Researcher: The target is a DNA methyltransferase from an Armatimonadota bacterium, possibly just one domain. Its sequence is: MQGTLLMYRILSTVISPLAAYWRAVEQALQTGDATEHTHRPALVQLIQHLQPDARVIHEPKRIACGAPDIAVQRTLGGVPFTVGYIETKDVDVSLDEAERSEQLMRYRTALPNLILTNYREFRWYVEGELRRKATLTPLLMRVQHSTSNWE

The binder is a nanobody, numbered sequentially along its chain, and it starts as: QVQLQESGGGLVAAGGSLRLSCAASGNISGIKFMGWYRQAPGKERELVASILSSGTTNYADSVKGRFTISRDNAKNTVYLAMASLKPEDTAVYYCAAGRNVVGGILVTFDDDDIYWGQGTQVTVSS

The predicted pose of the binder on its target:
């Protein structure tokens, strides 16, 4: 039910936090100046909507394996704990290549709960193994500039 | 499981026409999206045309006005009528189907929510 709860919320037809999220990403891409940092507020808002009790920490303190871009925390009995980490990449970066990088190999080895994303695709690793992925495909709304295409 | 079978590809002279068919079978209830993608040699696969269960259609700018997507619900078949074909339309054409459409976005988990056909070659000679 846990993975399917997110699926259920995605299928909501009234106001979809996923549609609002993607609209924000798409609008920022149309400026031609977006970087991987540009889209983080939209991602944070998506996480907050889906899990209101989560705390999203941007650029958390360095840990032994490095400094992942985002930490997600929850509170149990007033005590905060890190649920997992999110590493973000630019929208045009291949996650196949990114997951094989030295950085991601360190993160996958060290972190029990990791999401790698380029804001279109999300890969969830549990104890280093790919557990699940989700992909957002806009229906014929992928063109950013006349000279560029991305997946 | 959903099976998609394409047909209708072939060799055609520039300016000519072809009609692709995609027959869907299996557990097809709940399919909300059907569409045609194409992949030219050395290029990434791109969405060409789509039709939603509502009947709404969308087209890539490169084919708008020349291609028409349609659906025969009784046969669970989607068609792509291609007219005024150009050499740059040469590609393998793939039928695709999906269940999870939210706000104009197709959502897939572990690629389980999108189904692909085997592909049919379309070659447009100059």
């Amino acid at each position: 039910m846990q993975g399917t709860l997110l699926m259920y919320r995605i299928l909501s037809t009234v106001i979809s936090p996923l549609a609002a999220y993607w609209r924000a990403v798409e609008q920022a891409l149309q400026t031609g100046d977006a970087t991987e940092h540009t889209h983080r507020p939209a991602l944070v808002q998506l996480i907050q909507h889906l899990q209101p009790d989560a705390r999203v920490i941007h650029e958390p303190k360095r840990i032994a394996c490095g400094a992942p871009d985002i930490a997600v925390q929850r509170t149990l009995g007033g005590v905060p704990f890190t649920v997992g980490y999110i590493e973000t990449k630019d929208v045009d970066v291949s996650l196949d290549e990114a997951e094989r990088s030295e950085q991601l190999m360190r993160y996958r080895t060290a972190l029990p709960n990791l999401i790698l994303t380029n804001y279109r695709e999300f890969r969830w690793y549990v104890e280093g193994e790919l557990r699940r992925k989700a992909t957002l495909t806009p229906l014929l709304m992928r063109v950013q500039h006349s000279t560029s295409n991305w997946e | 499981q959903v099976q998609l079978q394409e047909s209708g590809g072939g060799l055609v002279a520039a300016g000519g026409s072809l009609r692709l068919s995609c027959a869907a079978s299996g557990n097809i209830s709940g399919i909300k999206f059907m569409g045609w993608y194409r992949q030219a040699p050395g290029k990434e696969r791109e969405l060409v045309a789509s039709i939603l269960s509502s009947g709404t259609t969308n087209y890539a700018d490169s084919v708008k006005g020349r291609f028409t997507i349609s659906r025969d619900n009784a046969k669970n078949t989607v068609y792509l009528a291609m007219a005024s074909l150009k050499p740059e339309d040469t590609a393998v054409y793939y039928c695709a189907a999906g269940r999870n459409v939210v706000g104009g976005i197709l959502v897939t988990f572990d690629d389980d929510d999108i189904y692909w056909g085997q592909g049919t070659q379309v070659t447009v000679s100059s």

Where does it sit?

Modeller: Along the target's strand and loop from R132 to L140, beside a helix carrying L18 and W22. The binder's CDR3 pairs with that stretch through backbone hydrogen bonds, while its F33, L47 and N58 pack against the loop. All structures and binding outcomes here are computer predictions, not measurements.

Researcher: Is binding diminished in the S50Q+L106V mutant?

Modeller: Yes, predicted binding falls sharply, and no reliable pose emerges. In the starting design, CDR2's S50 grazes target L140, while CDR3's L106 bonds to the T137 backbone and packs against L139. Glutamine may crowd the loop, or the shorter valine may cover it poorly.

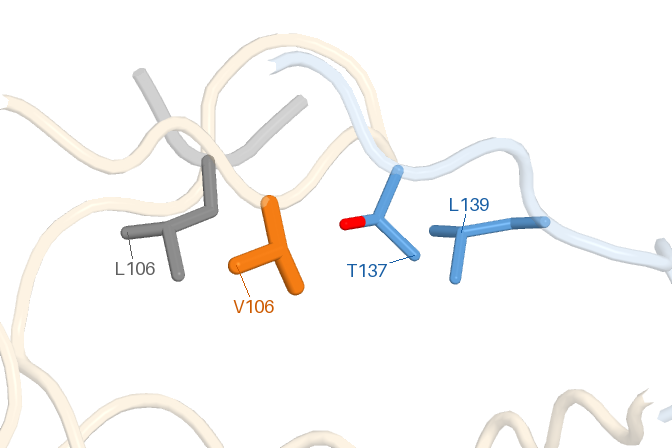
L106V beside target T137 and L139, with the old side chain gray, the new one orange and target residues blue. Only one of the repeated predictions is pictured each time, with dashes for its possible hydrogen bonds; the text counts only contacts that most of the models share.

Researcher: N58G+F109Y: good idea or bad idea?

Modeller: Good idea; predicted affinity rises greatly. CDR3's Y109 packs against target R132 and A134, as phenylalanine did. In CDR2, G58 gives up asparagine's packing on L140, but the pose shifts: binder S50 now meets L139, and L52 and T56 meet M141. Removing a side chain may let CDR2 settle closer, though the credit could belong to either swap. This becomes the baseline.

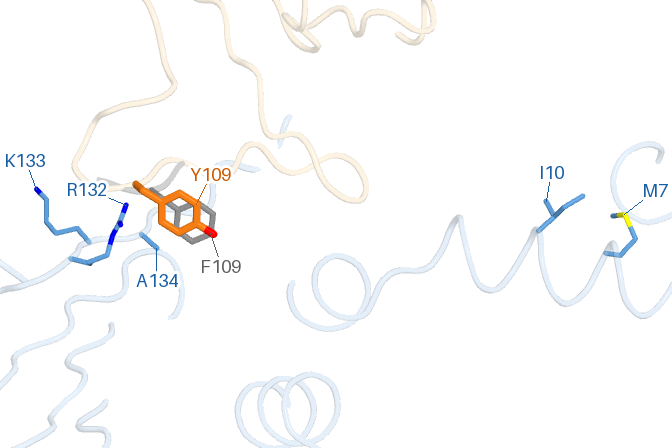
F109Y with target R132, K133 and A134.

Researcher: How does binding shift, if at all, with L106H+D111K?

Modeller: It shifts downward in the prediction, so the baseline stays. H106 keeps leucine's contacts with target T137 and L139, but CDR3's K111 loses aspartate's salt bridge to K133. A positive charge near that lysine may be unwelcome, or polar histidine may suit L139 less well.

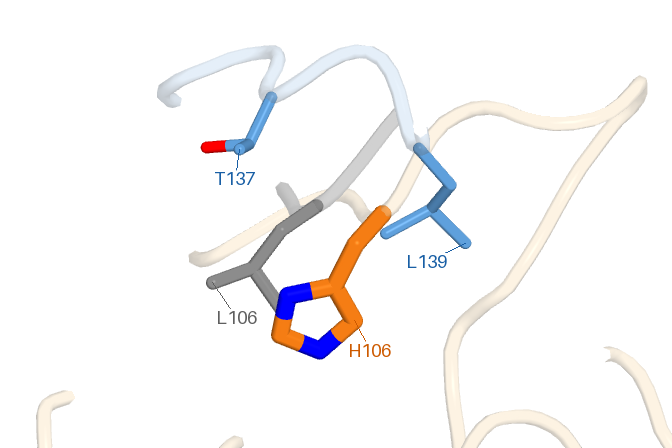
L106H with target T137 and L139.

Researcher: Does Y59W+D110N diminish binding?

Modeller: No, predicted binding is about the same, and neither swap is kept. In CDR3, neutral N110 loses the salt bridge to target R132 but retains the packing and the hydrogen bonds to K133. In CDR2, Y59 only brushed L140; W59 bonds to its backbone and engages R142, which also forms a salt bridge with binder D61. Gains and losses may cancel.

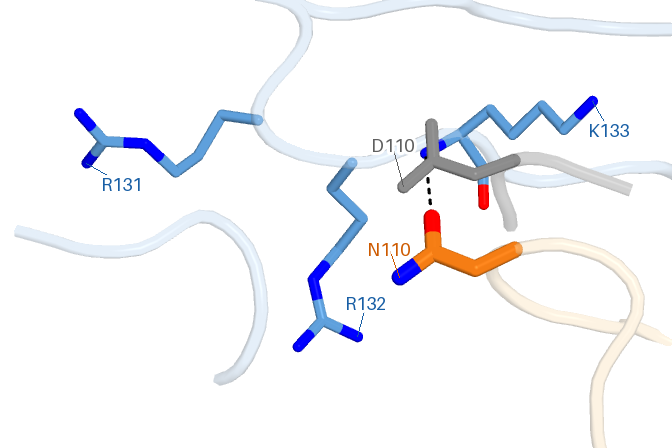
D110N with target R131, R132 and K133.

Researcher: Is G104D+I105L a good or bad idea?

Modeller: Good; computed affinity rises, making this the baseline. Both sit in CDR3. D104 keeps glycine's backbone bond to target L139 and adds packing on M141. L105 retains isoleucine's contacts with W22 and L136, trading L18 for P138. The extra packing, or leucine's shape in this hydrophobic patch, could explain it.

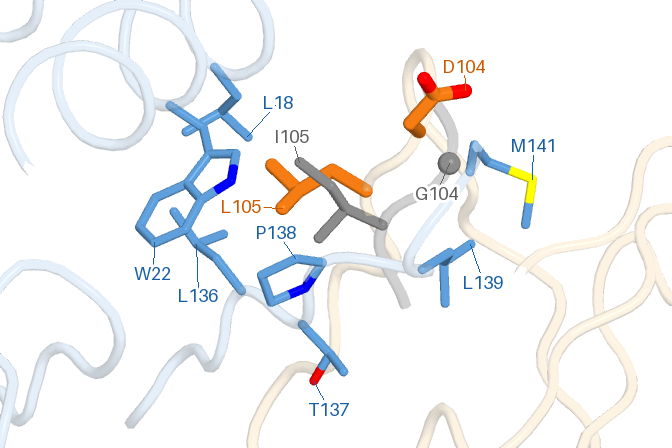
G104D and I105L with target L18, W22, L136, P138, L139 and M141.

Researcher: Could you tell me how binding shifts with G55E+Y59W?

Modeller: It doesn't appreciably, by the prediction, so the baseline stands. CDR2 position 55 makes no lasting contact as either residue. W59 exchanges tyrosine's backbone bond to target L140 for packing on W150. The pose moves, sliding binder L52 and T56 from M141 toward L140, apparently an even trade.

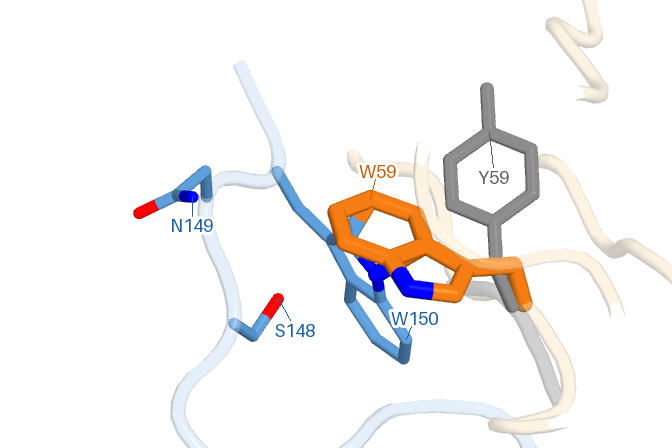
Y59W near target S148, N149 and W150, with the old binder laid onto the new pose.

Researcher: Is binding diminished with F33S+D111G?

Modeller: No, the model has it enhanced, and both swaps join the baseline. In CDR1, S33 gives up most of phenylalanine's contact with target L139, and G111 loses the K133 salt bridge. Those losses don't explain a gain, but the pose also shifts: binder L52 moves from M141 to L139 and L140, and L47 from L140 to M141. Removing the ring may let the loop seat better. That salt bridge, at least, looks dispensable.

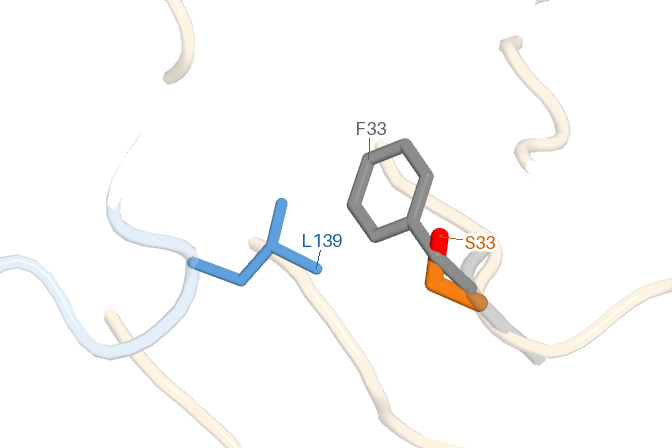
F33S beside target L139, with the old binder laid onto the new pose.

Researcher: S50G+Y59R: good or bad for binding?

Modeller: Bad; predicted binding drops steeply. The baseline's S50 packs against target L139 and hydrogen-bonds to its backbone, and glycine loses both. R59, like tyrosine, makes only glancing contact, and as the pose shifts, binder D61 leaves Q144. The missing serine hydroxyl is a plausible cause. Neither swap stays.

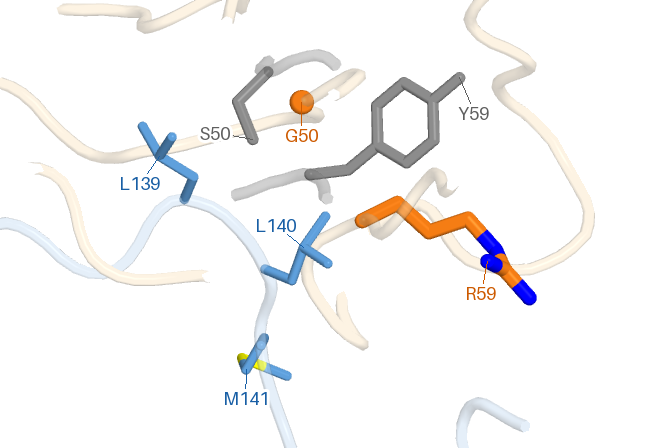
S50G and Y59R with target L139, L140 and M141.

Researcher: Which way, if any, does L105R+L106I move binding?

Modeller: Far downward in the model, with no dependable pose. The baseline's L105 nestles among target L18, W22, L136 and P138, where arginine would bring a charge into a greasy patch. Isoleucine, branching close to the backbone, may also disturb the fit of binder position 106 against T137 and L139.

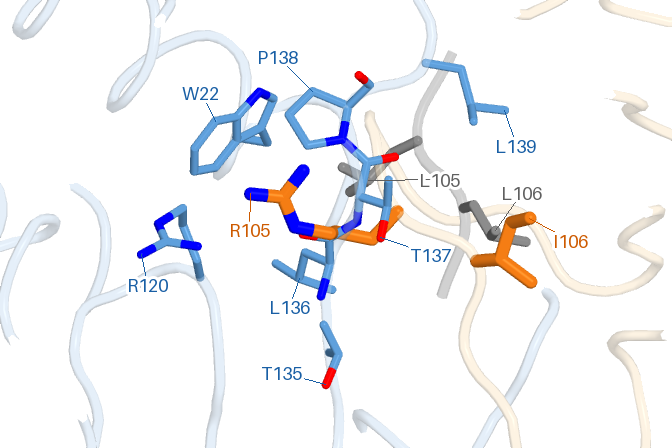
L105R and L106I near target W22 and T135 to L139, with the mutant laid onto the baseline's pose.

Researcher: Does the S50M+L52F mutant bind less well?

Modeller: Yes, much less well, as predicted. M50 cannot make serine's hydrogen bond and hardly contacts target L139. CDR2's F52 keeps leucine's contact with L139 but loses L140. The pose shifts, and binder L47, T56 and D61 each lose a contact, suggesting that the added bulk displaces the loop.

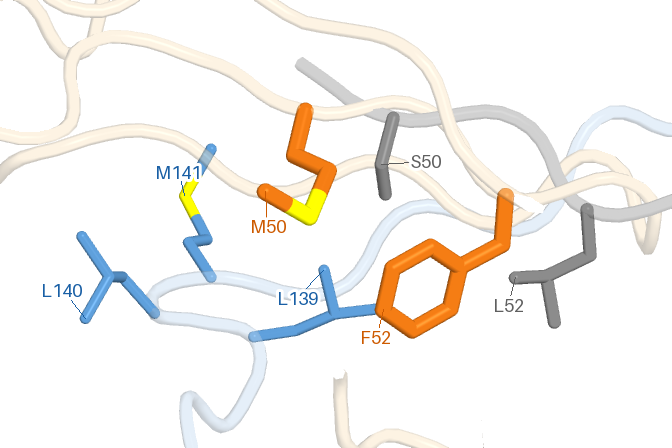
S50M and L52F with target L139, L140 and M141.

Researcher: Good idea or bad, S50D+L106T?

Modeller: Bad; computed affinity plunges, and the model finds no convincing pose. Aspartate would put a charge where serine bonds to the target's L139 backbone, and threonine offers less hydrophobic surface than leucine to T137 and L139. Either could be responsible.

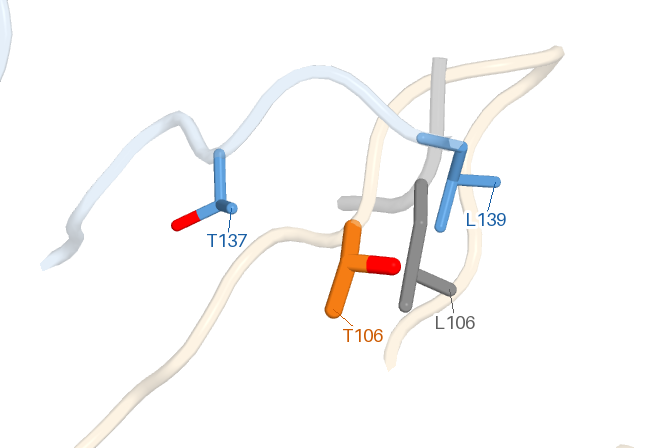
L106T with target T137 and L139.

Researcher: How does binding respond to G58M+Y59I?

Modeller: It shifts strongly downward in the prediction. M58 packs against target L139 and L140, which glycine only skims, while I59 remains peripheral, like tyrosine. Binder V102 gains target I15, but S50 loses its packing on L139, L52 loses L140 and D61 loses Q144. Methionine's new contacts may come at its neighbours' expense.

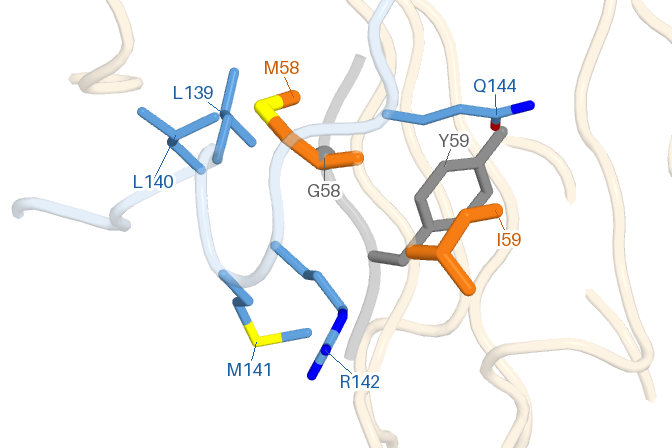
G58M and Y59I with target L139 to R142 and Q144.

Researcher: Is binding reduced in S50A+L52V?

Modeller: Yes, predicted binding is greatly reduced. A50 still packs against target L139 but has no hydroxyl to bond with its backbone. The shorter V52 scarcely reaches L139 and loses L140, and binder L47, T56 and D61 also shed contacts. Trimming these side chains seems to loosen the hold on the loop.

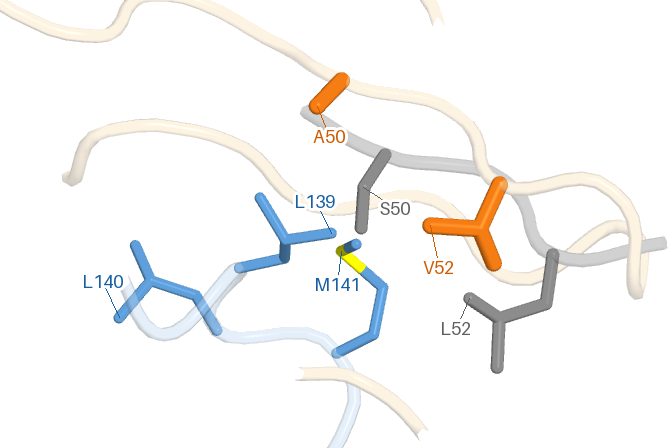
S50A and L52V with target L139, L140 and M141.

Researcher: G58Y+L105V: good for binding, or bad?

Modeller: Bad; modelled binding drops heavily, leaving no trustworthy pose. Tyrosine adds a ring where glycine lies close to target L139 through M141, and valine may be too short to fill leucine's place against L18 and W22. The two effects can't be separated.

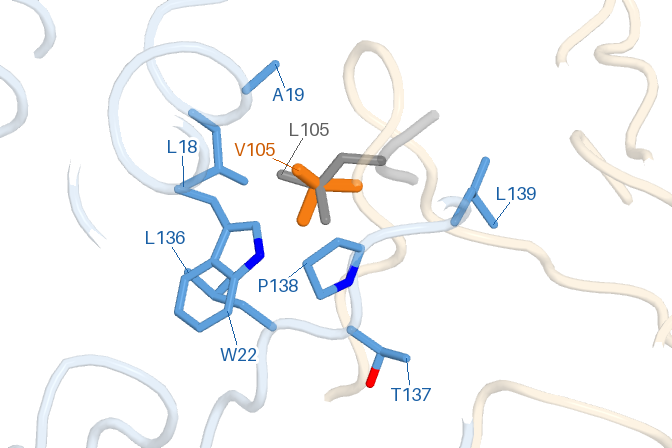
L105V with target L18, W22, L136 and P138.

Researcher: What shift, if any, comes with S50Y+L52F?

Modeller: A large predicted fall, and the model can't place the binder reliably. Serine and leucine fit against target L139 in the baseline, with leucine also covering L140. Two aromatic rings probably need more room than that surface allows.

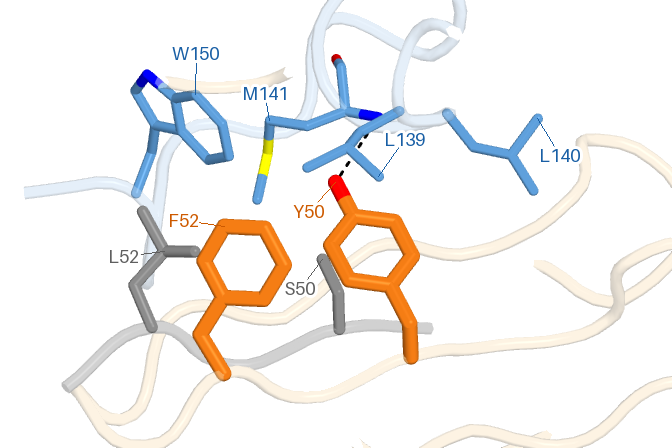
S50Y and L52F with target L139, L140, M141 and W150.

Researcher: Does S50R+L105E weaken binding?

Modeller: Yes, severely in the prediction, with no credible pose. Arginine replaces the small serine bonded to target L139, and glutamate replaces the leucine against W22 and L136. Burying either charge among hydrophobic residues is likely to be costly.

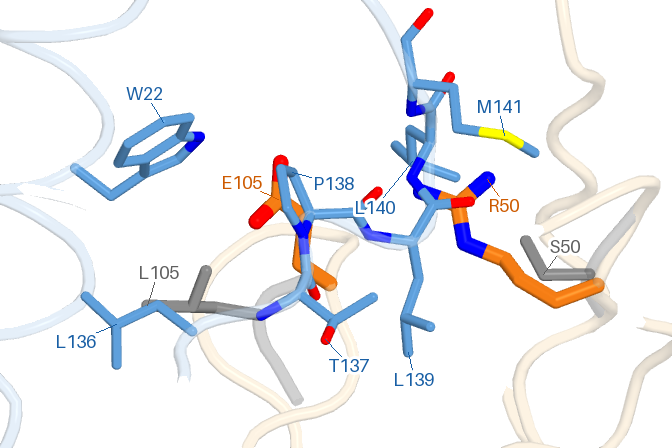
S50R and L105E near target W22 and L136 to M141, with the mutant laid onto the baseline's pose.

Researcher: And S33Y+S50G, good idea or bad?

Modeller: Bad; expected binding drops a long way. Y33 restores aromatic packing on target L139, but G50 loses serine's packing and hydrogen bond there. Binder L47 also leaves L139, D61 leaves Q144, and packing on T137 passes from L106 to L105. The ring evidently doesn't compensate, and may itself intrude.

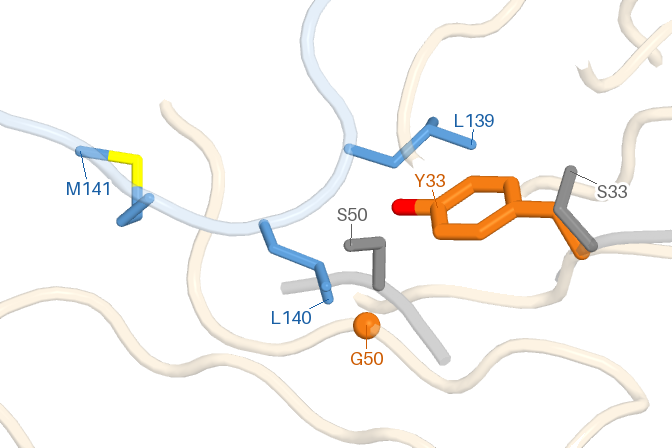
S33Y and S50G with target L139, L140 and M141.

Researcher: Which design comes out best overall?

Modeller: The baseline carrying F33S+N58G+G104D+I105L+F109Y+D111G, which has a confidently modelled interface and is predicted to bind far better than the start. Its sequence is: QVQLQESGGGLVAAGGSLRLSCAASGNISGIKSMGWYRQAPGKERELVASILSSGTTGYADSVKGRFTISRDNAKNTVYLAMASLKPEDTAVYYCAAGRNVVGDLLVTYDGDDIYWGQGTQVTVSS

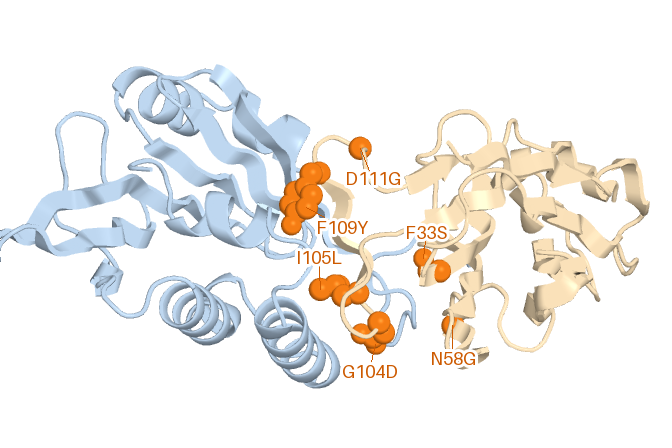
The final complex, with the target pale blue, the binder pale orange and side chains that differ from the start as orange spheres.

Researcher: So what does this target want from a binder?

Modeller: The predictions favor a CDR3 running along the target's strand, with binder positions 104, 106, 108 and 110 bonding to the backbone of L139, T137, T135 and K133. They favor leucine at 105 for the patch around W22, and at 106 against L139. Binder Y109 covers target L11 and A134. D110 pairs with R132, though asparagine seems tolerable, and D104 pairs with R142 despite lying near the like-charged E26.

Around target L139 to M141, they favor hydrophobic packing from binder L47, L52 and V101, small residues at 33 and 58, and serine at 50 for its hydrogen bond. Every mutant replacing that serine fares far worse, although each carries a second swap, so these preferences remain inferences. The predictions argue against bulk at 50 or 58, a larger or smaller residue at 52, charge at 50 or 105, and shorter or more polar side chains at 105 and 106.